An isoleucine in a loop near the start of a viral capsid protein offers a partner two things at once: a hydrophobic side chain to lean on and a backbone available for hydrogen bonding. That capsid protein is the target here, and the binder is a helical miniprotein of 94 residues. All the structures and outcomes described come from a model's predictions, and none from experiment.

Target sequence: MANTILRFVNQRGIPCIEDTGVTLTTTAATFSFNRHPFVGDNFSGLILVKITSTFTAPTTAVNVQFVTTGVSNSTQTVYEDDTTTAVTTATWPGPGIYLAMYDRESDKLVLLTGIA

Starting binder: HLTLEEYQHYILNFLASLAQENMNTKEIERFFKRLFKEVDRIVKEYRRKIAGAGPEEERRLVAEFVKKVVPHGEKRLNERGYDGGAFRRYILNQ

Predicted starting complex, target first:
């Protein structure tokens, strides 16, 4: 399979989204993202997520969520790579680039890197 | 010249694109997730070294990072039957 990387990189590549901010409430820490052409309605596959915003960890841990402005079904619970353990403010590793898998049928975003 | 973060982006994009083409859950779980974590460990090492460094030292450390991560990824890909040379050429041509 020659030039596999050129096919992805030159045409579409793996989408990379960058947060625009984070809102911490008593129920969630929610990172906001601008719309990306490939991420939103019916996206399924791998993405890169760049996190630049920080929050002060609350005493009571809450889930980490992502939201994409202007995209239907845009709020996603973030999971560890076991696909069942929610990432919380207690386990959140902070700013960085994360590789993630979006499982469309379960409406989950699974972090494959960055968690301990 | 590229920053550590820019190199990380290109490295992860190449590796994730390769993993996605396979779309084989077992291959992703057995090989690619471990490779992603190995790369992440090297990135974290160099992020720490670069923190507090001036621009000249940062450039040296980024070059050192590339010299470490590229052969590592190439070897791991070749061992699993992927084209590690394509990975090396892609990263070094950035």
């Amino acid at each position: 399979m020659a030039n596999t990387i050129l096919r992805f990189v030159n045409q579409r590549g793996i989408p990379c989204i960058e947060d625009t901010g984070v809102t911490l409430t008593t129920t969630a820490a929610t990172f906001s993202f601008n719309r990306h052409p490939f991420v939103g309605d019916n996206f399924s596959g791998l993405i890169l997520v760049k996190i630049t915003s920080t929050f002060t960890a609350p005493t009571t841990a809450v889930n980490v969520q992502f939201v994409t402005t202007g995209v239907s079904n845009s709020t996603q619970t973030v999971y560890e790579d076991d696909t069942t353990t929610a990432v919380t403010t207690a386990t959140w590793p902070g700013p960085g680039i994360y590789l993630a898998m979006y499982d469309r049928e379960s409406d989950k975003l699974v972090l494959l890197t960055g968690i301990a | 010249h590229l920053t550590l973060e820019e190199y990380q982006h290109y490295i992860l994009n190449f590796l994730a694109s390769l993993a996605q083409e396979n779309m084989n859950t077992k291959e992703i779980e057995r090989f690619f997730k471990r490779l992603f974590k190995e790369v992440d460990r090297i990135v974290k090492e160099y992020r720490r070294k670069i923190a507090g460094a001036g621009p000249e030292e940062e450039r040296r450390l980024v070059a050192e990072f590339v010299k470490k991560v590229v052969p590592h990824g190439e070897k791991r890909l070749n061992e699993r039957g992927y084209d590690g040379g394509a990975f090396r050429r892609y990263i070094l041509n950035q």

The isoleucine is target I14. At the start, the binder's first helix lies across it and the nearby target residues F8, C16, L46, L48, I97 and L99. The second helix meets target D81, L112 and T113, and the fourth reaches target V9. Each mutant is compared with the incumbent, the best design so far.

The first edit is N13->Q, in the first helix, where binder N13 hydrogen bonds to the backbone of target I14 and rests against target L48. The mutant ranks better and becomes the incumbent. Glutamine keeps both interactions and adds contact with target R12 and I14. Its extra methylene may let it cover more surface while its amide still reaches the backbone.

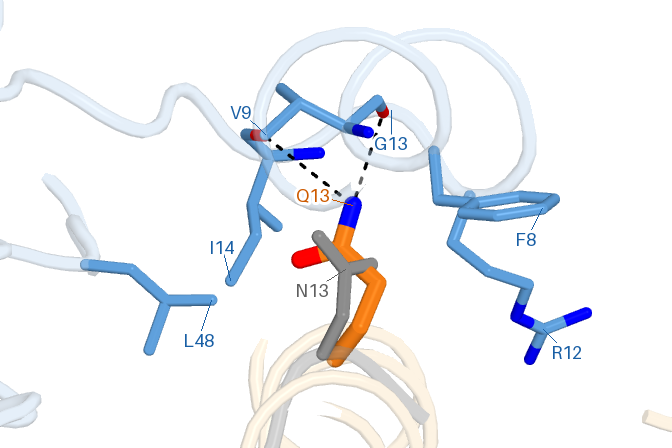
N13->Q near target R12, I14 and L48, with the old side chain gray, the new one orange and target residues blue. These views use one predicted model apiece and draw its polar contacts as dashes; some don't hold up in repeat predictions, and the text doesn't count them.

R80->N changes a third-helix residue that has no lasting contact with the target. Predicted binding is improved, and N80 is carried forward alongside Q13. The asparagine also stays clear of the target, but elsewhere binder F14, A16 and Y90 pick up target I5, L99 and V9, respectively. The effect is presumably indirect, perhaps through how the binder's helices settle together.

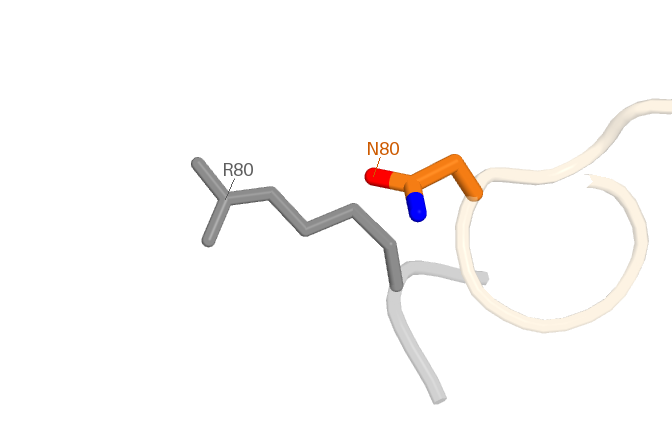
R80->N, with no target residue near enough to draw.

H9->F replaces a first-helix histidine lying against target C16 and I97. The ranking hardly moves, so H9 stays. Phenylalanine holds those contacts and adds target L48, while binder F14 loses target I5 and binder Y90 loses target V9. Either ring seems adequate for this nonpolar patch.

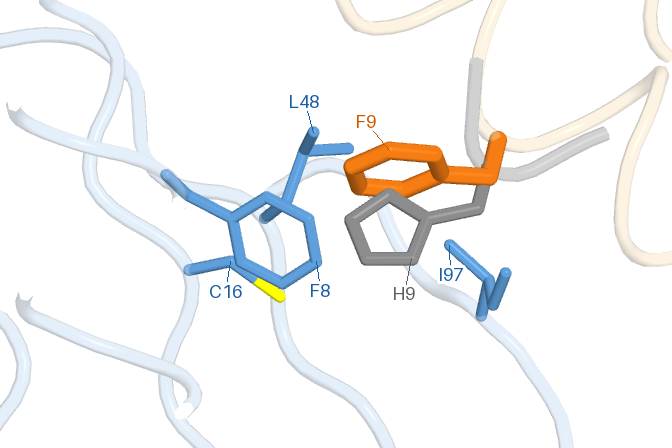
H9->F beside target C16, L48 and I97.

A19->G removes a first-helix methyl group that only grazes target L46. Predicted binding is essentially unchanged, and the incumbent stands. Glycine is just as loosely engaged with that leucine, suggesting that the methyl adds little.

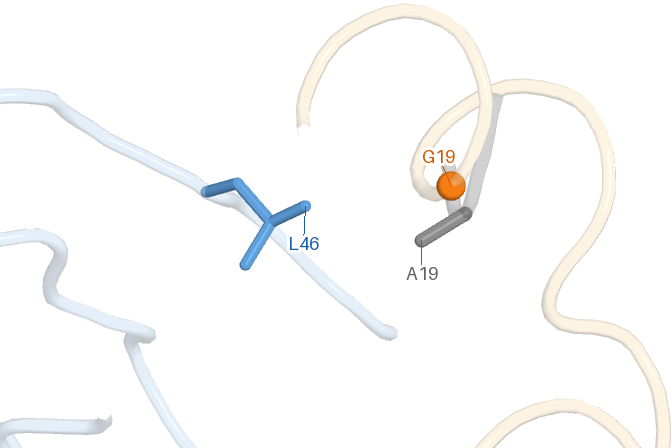
A19->G next to target L46.

E5->K reverses a charge early in the first helix, where the glutamate just brushes target I97. This mutant underperforms in silico and is set aside. Lysine brushes the same residue, and binder F14 loses target I5, but that loss also occurs in mutants that hold their rank. Charge may matter, though the contacts do not explain the result.

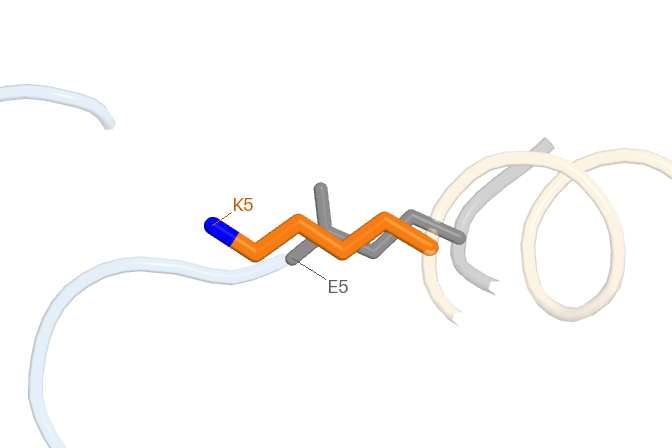
E5->K, with no target residue close enough to be shown.

A16->N puts a larger, polar group midway along the first helix, where alanine nestles against target I14 and L99. It ranks far worse, and A16 remains. The model cannot place this binder with confidence, so there are no new contacts to read. An amide probably finds too little room, and too few polar partners, between these hydrophobic side chains.

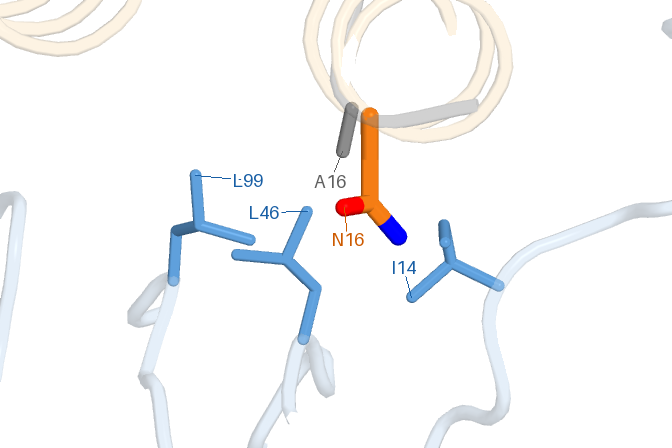
A16->N laid onto the earlier design's pose, among target I14, L46 and L99.

Q20->L alters the next turn of that helix, where glutamine lies against target I14 and S44. The mutant is predicted to bind more weakly and is dropped. The binder shifts, with leucine now meeting target F8, Q11 and L46. Binder K33 loses target L112, and binder K44 loses its hydrogen bond to the backbone of target I115. Leucine apparently finds hydrophobic neighbors at the expense of the second helix's fit.

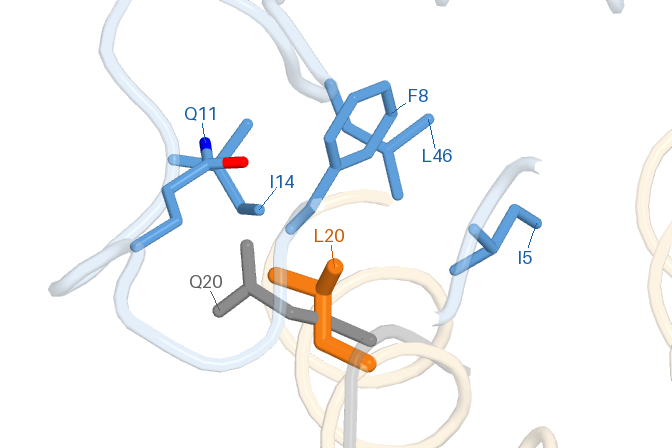
Q20->L near target F8, Q11 and L46, with the old binder laid onto the new pose.

A86->V enlarges a fourth-helix residue that has only glancing contact with target I5. It ranks about level with the incumbent, which is kept. Valine forms no stable contact, so this position seems too peripheral for the added bulk to count.

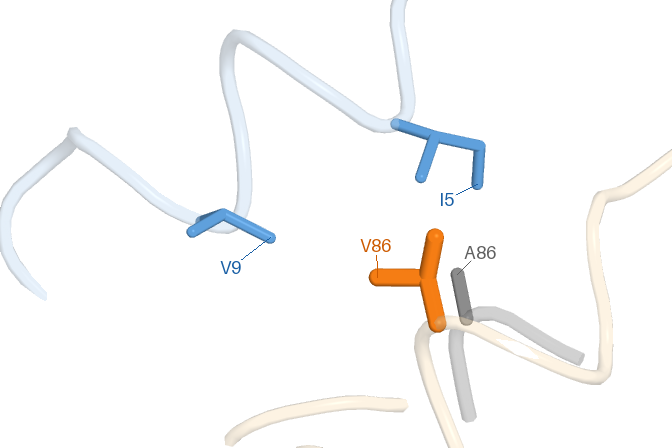
A86->V near target I5 and V9.

A16->I returns to the alanine seated on target I14 and L99, this time with a branched hydrophobic group. Predicted binding is greatly reduced, and the edit is discarded. Again no reliable placement emerges. Since isoleucine matches the nonpolar surroundings, size now looks a likelier obstacle than polarity.

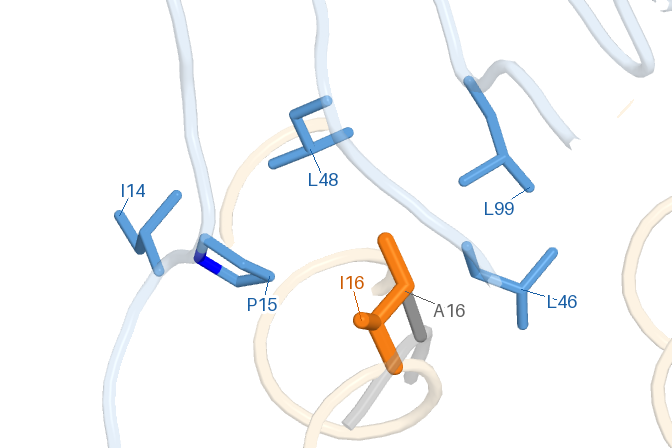
A16->I amid target I14, L46, L48 and L99.

D40->N neutralizes a second-helix aspartate that contacts target T113 and hydrogen bonds to the backbone of target G114. The mutant ranks much lower, leaving D40 in place. Asparagine only skims G114, and the binder moves. Binder E5 gains a salt bridge with target K50, but binder H9 leaves target I97 and binder K44 leaves target G114. A carboxylate accepts hydrogen bonds from backbone NH groups more strongly than an amide does, which may explain why so similar a shape is not enough.

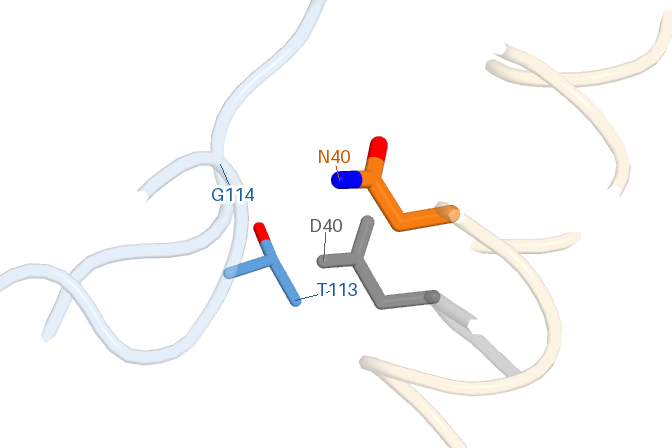
D40->N beside target T113 and G114.

Q13->N undoes the first edit, replacing the glutamine that touches target I14 and L48 and bonds to the I14 backbone. There is no clear change in rank, and Q13 is retained. Asparagine keeps the hydrogen bond without the packing, while binder S17 gains a bond to the same backbone, possibly compensating. With N80 present, either amide serves, so glutamine's earlier advantage may depend on the rest of the binder.

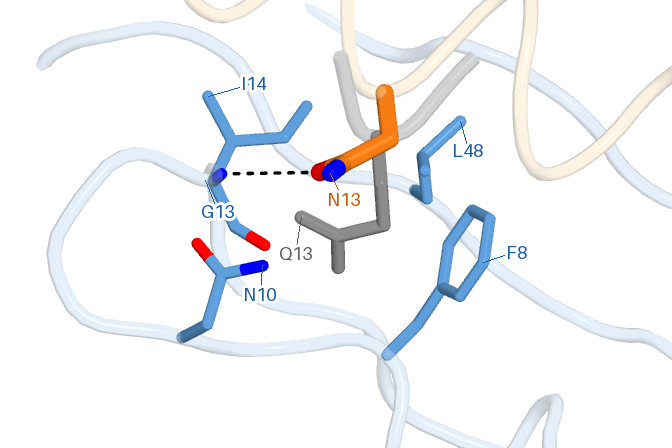
Q13->N near target G13, I14 and L48.

L18->E adds a negative charge at a first-helix position with no persistent target contact. It performs much like the incumbent in silico and is not adopted. Glutamate comes just within reach of target R12 but forms no salt bridge. Opposite charges that meet so loosely probably contribute little.

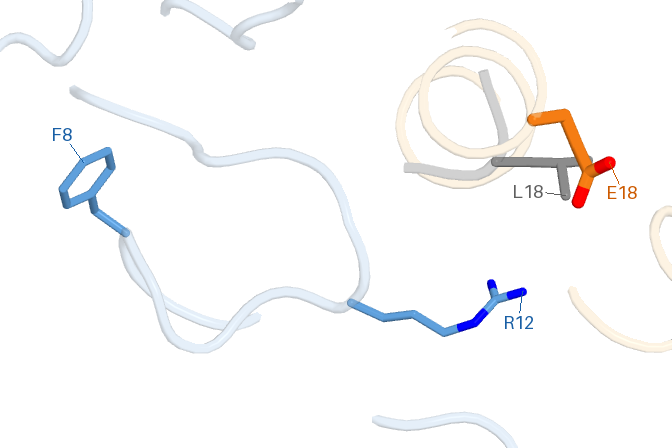
L18->E near target F8 and R12.

K33->G strips away a second-helix lysine that rests on target M101 and L112. Predicted binding is reduced, so the lysine stays. Glycine has no lasting hold on the target, and the binder repositions. Lysine's long hydrocarbon stem likely works as a hydrophobic contact here, and glycine may also loosen the helix.

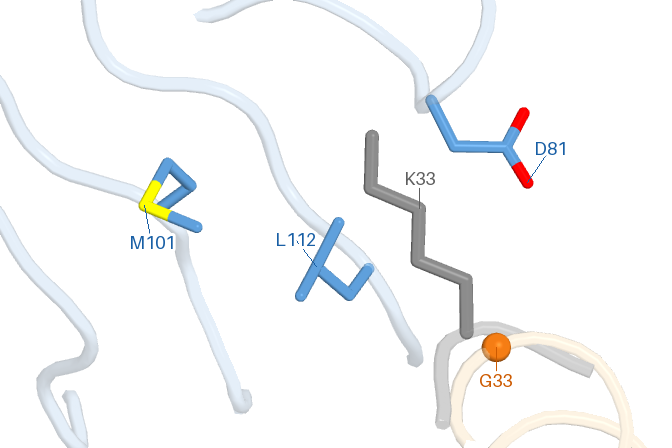
K33->G near target D81, M101 and L112.

Q20->D swaps the glutamine on target I14 and S44 for a shorter, charged residue. It ranks worse and is not kept. Aspartate loses both contacts and makes only slight contact with target L46. Together with the leucine result, this suggests that the position favors reach combined with an uncharged polar tip.

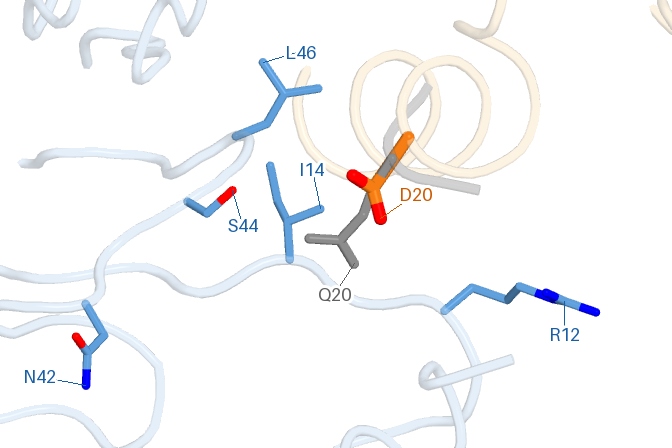
Q20->D among target I14, S44 and L46.

F14->I replaces the first-helix ring that sits against target I5 and V9. The mutant underperforms by a wide margin in silico, and F14 is preserved. Isoleucine contacts target F8 instead and the binder slides: binder Q13 and Q20 lose their packing against target I14, and binder A16 loses target L99. Because the I5 contact alone has proved dispensable, the ring's broader role may be to hold the helix in register.

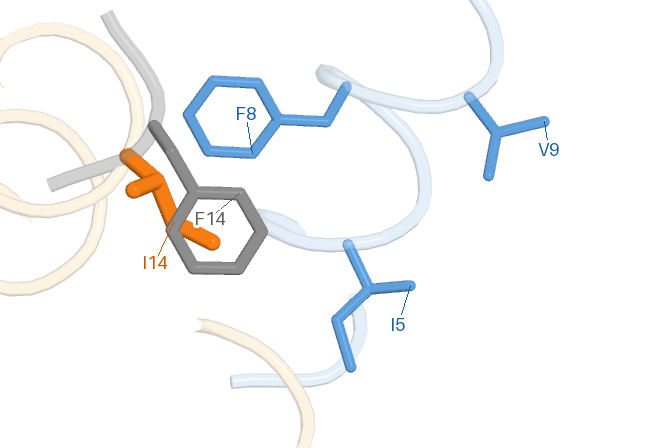
F14->I beside target I5, F8 and V9.

D40->P puts proline in place of the aspartate that touches target T113 and bonds to the G114 backbone. It ranks far lower and is rejected. Proline merely grazes target I115, and in the shifted complex binder H9, Q20 and K33 lose target I97, I14 and L112, respectively. Like asparagine, proline gives up the hydrogen bond, and it may distort the second helix as well.

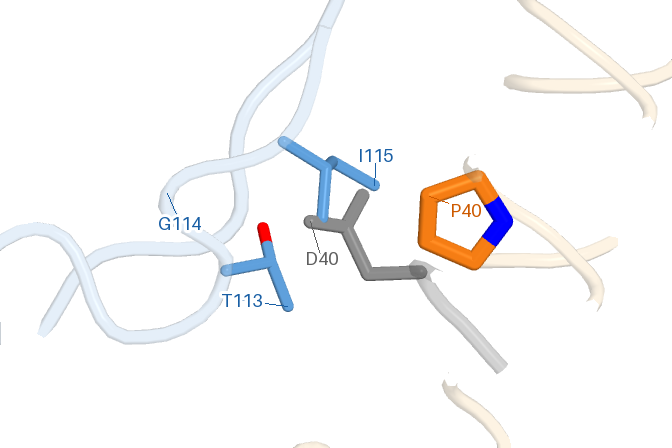
D40->P next to target T113, G114 and I115.

L12->Q makes a first-helix residue polar where it presses against target L48. The mutant is predicted to bind much more weakly, so L12 remains. Glutamine still touches L48, and binder E29 gains target M101, but binder H9 loses target I97. Burying an amide against a hydrophobic surface is probably costly even when the contact survives.

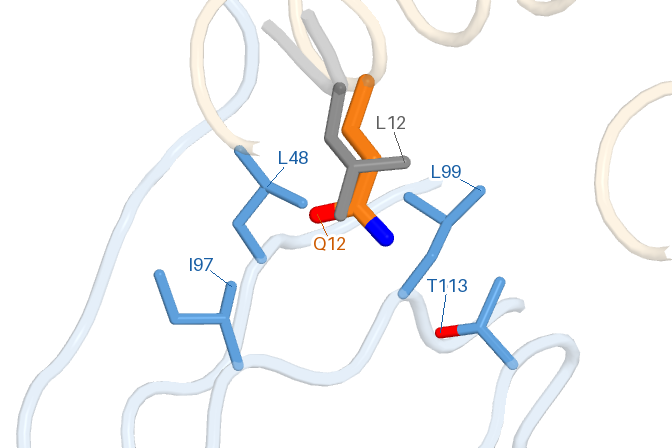
L12->Q among target L48, I97 and L99.

A16->L tries leucine in place of the alanine tucked against target I14 and L99. This ranks far worse, and the incumbent is unchanged. No trustworthy arrangement of the complex appears. Asparagine, isoleucine and leucine differ in shape and polarity but are all larger than alanine, which points to crowding.

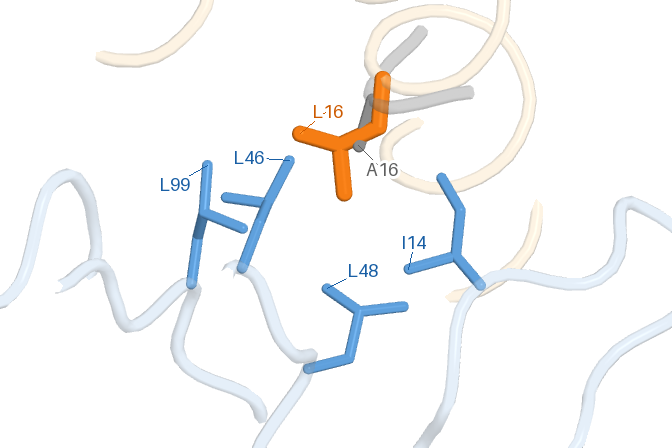
A16->L surrounded by target I14, L46, L48 and L99.

The best design overall carries N13->Q and R80->N. It ranks far better than the start, and its interface is predicted with confidence.

Final binder: HLTLEEYQHYILQFLASLAQENMNTKEIERFFKRLFKEVDRIVKEYRRKIAGAGPEEERRLVAEFVKKVVPHGEKRLNENGYDGGAFRRYILNQ

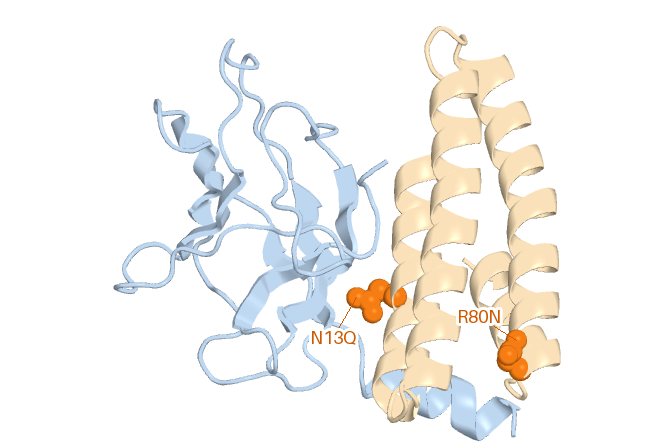
The final complex, with the target pale blue, the binder pale orange and the side chains that differ from the start as orange spheres.

On this target, the predictions favor a first helix fitted closely to the hydrophobic surface around target I14, L48 and L99. On the binder, that means a small alanine at 16, a nonpolar leucine at 12 and an aromatic ring at 14 facing target I5 and V9. Position 13 suits an amide that bonds to the target I14 backbone, position 20 suits glutamine, and position 9 takes histidine or phenylalanine. On the second helix, they favor a long side chain at 33 over target M101 and L112, and aspartate at 40 for the target G114 backbone. Binder E21, K37 and K44 add polar links to target R12, D81 and I115, although no edit tests them.

Away from the main contacts, asparagine is preferred to arginine at binder position 80, while 18, 19 and 86 tolerate the edits tried. The predictions argue most strongly against bulk at 16, polarity at 12, and loss of the ring at 14 or the carboxylate at 40. They also disfavor glycine at 33, leucine or aspartate at 20, and lysine at 5.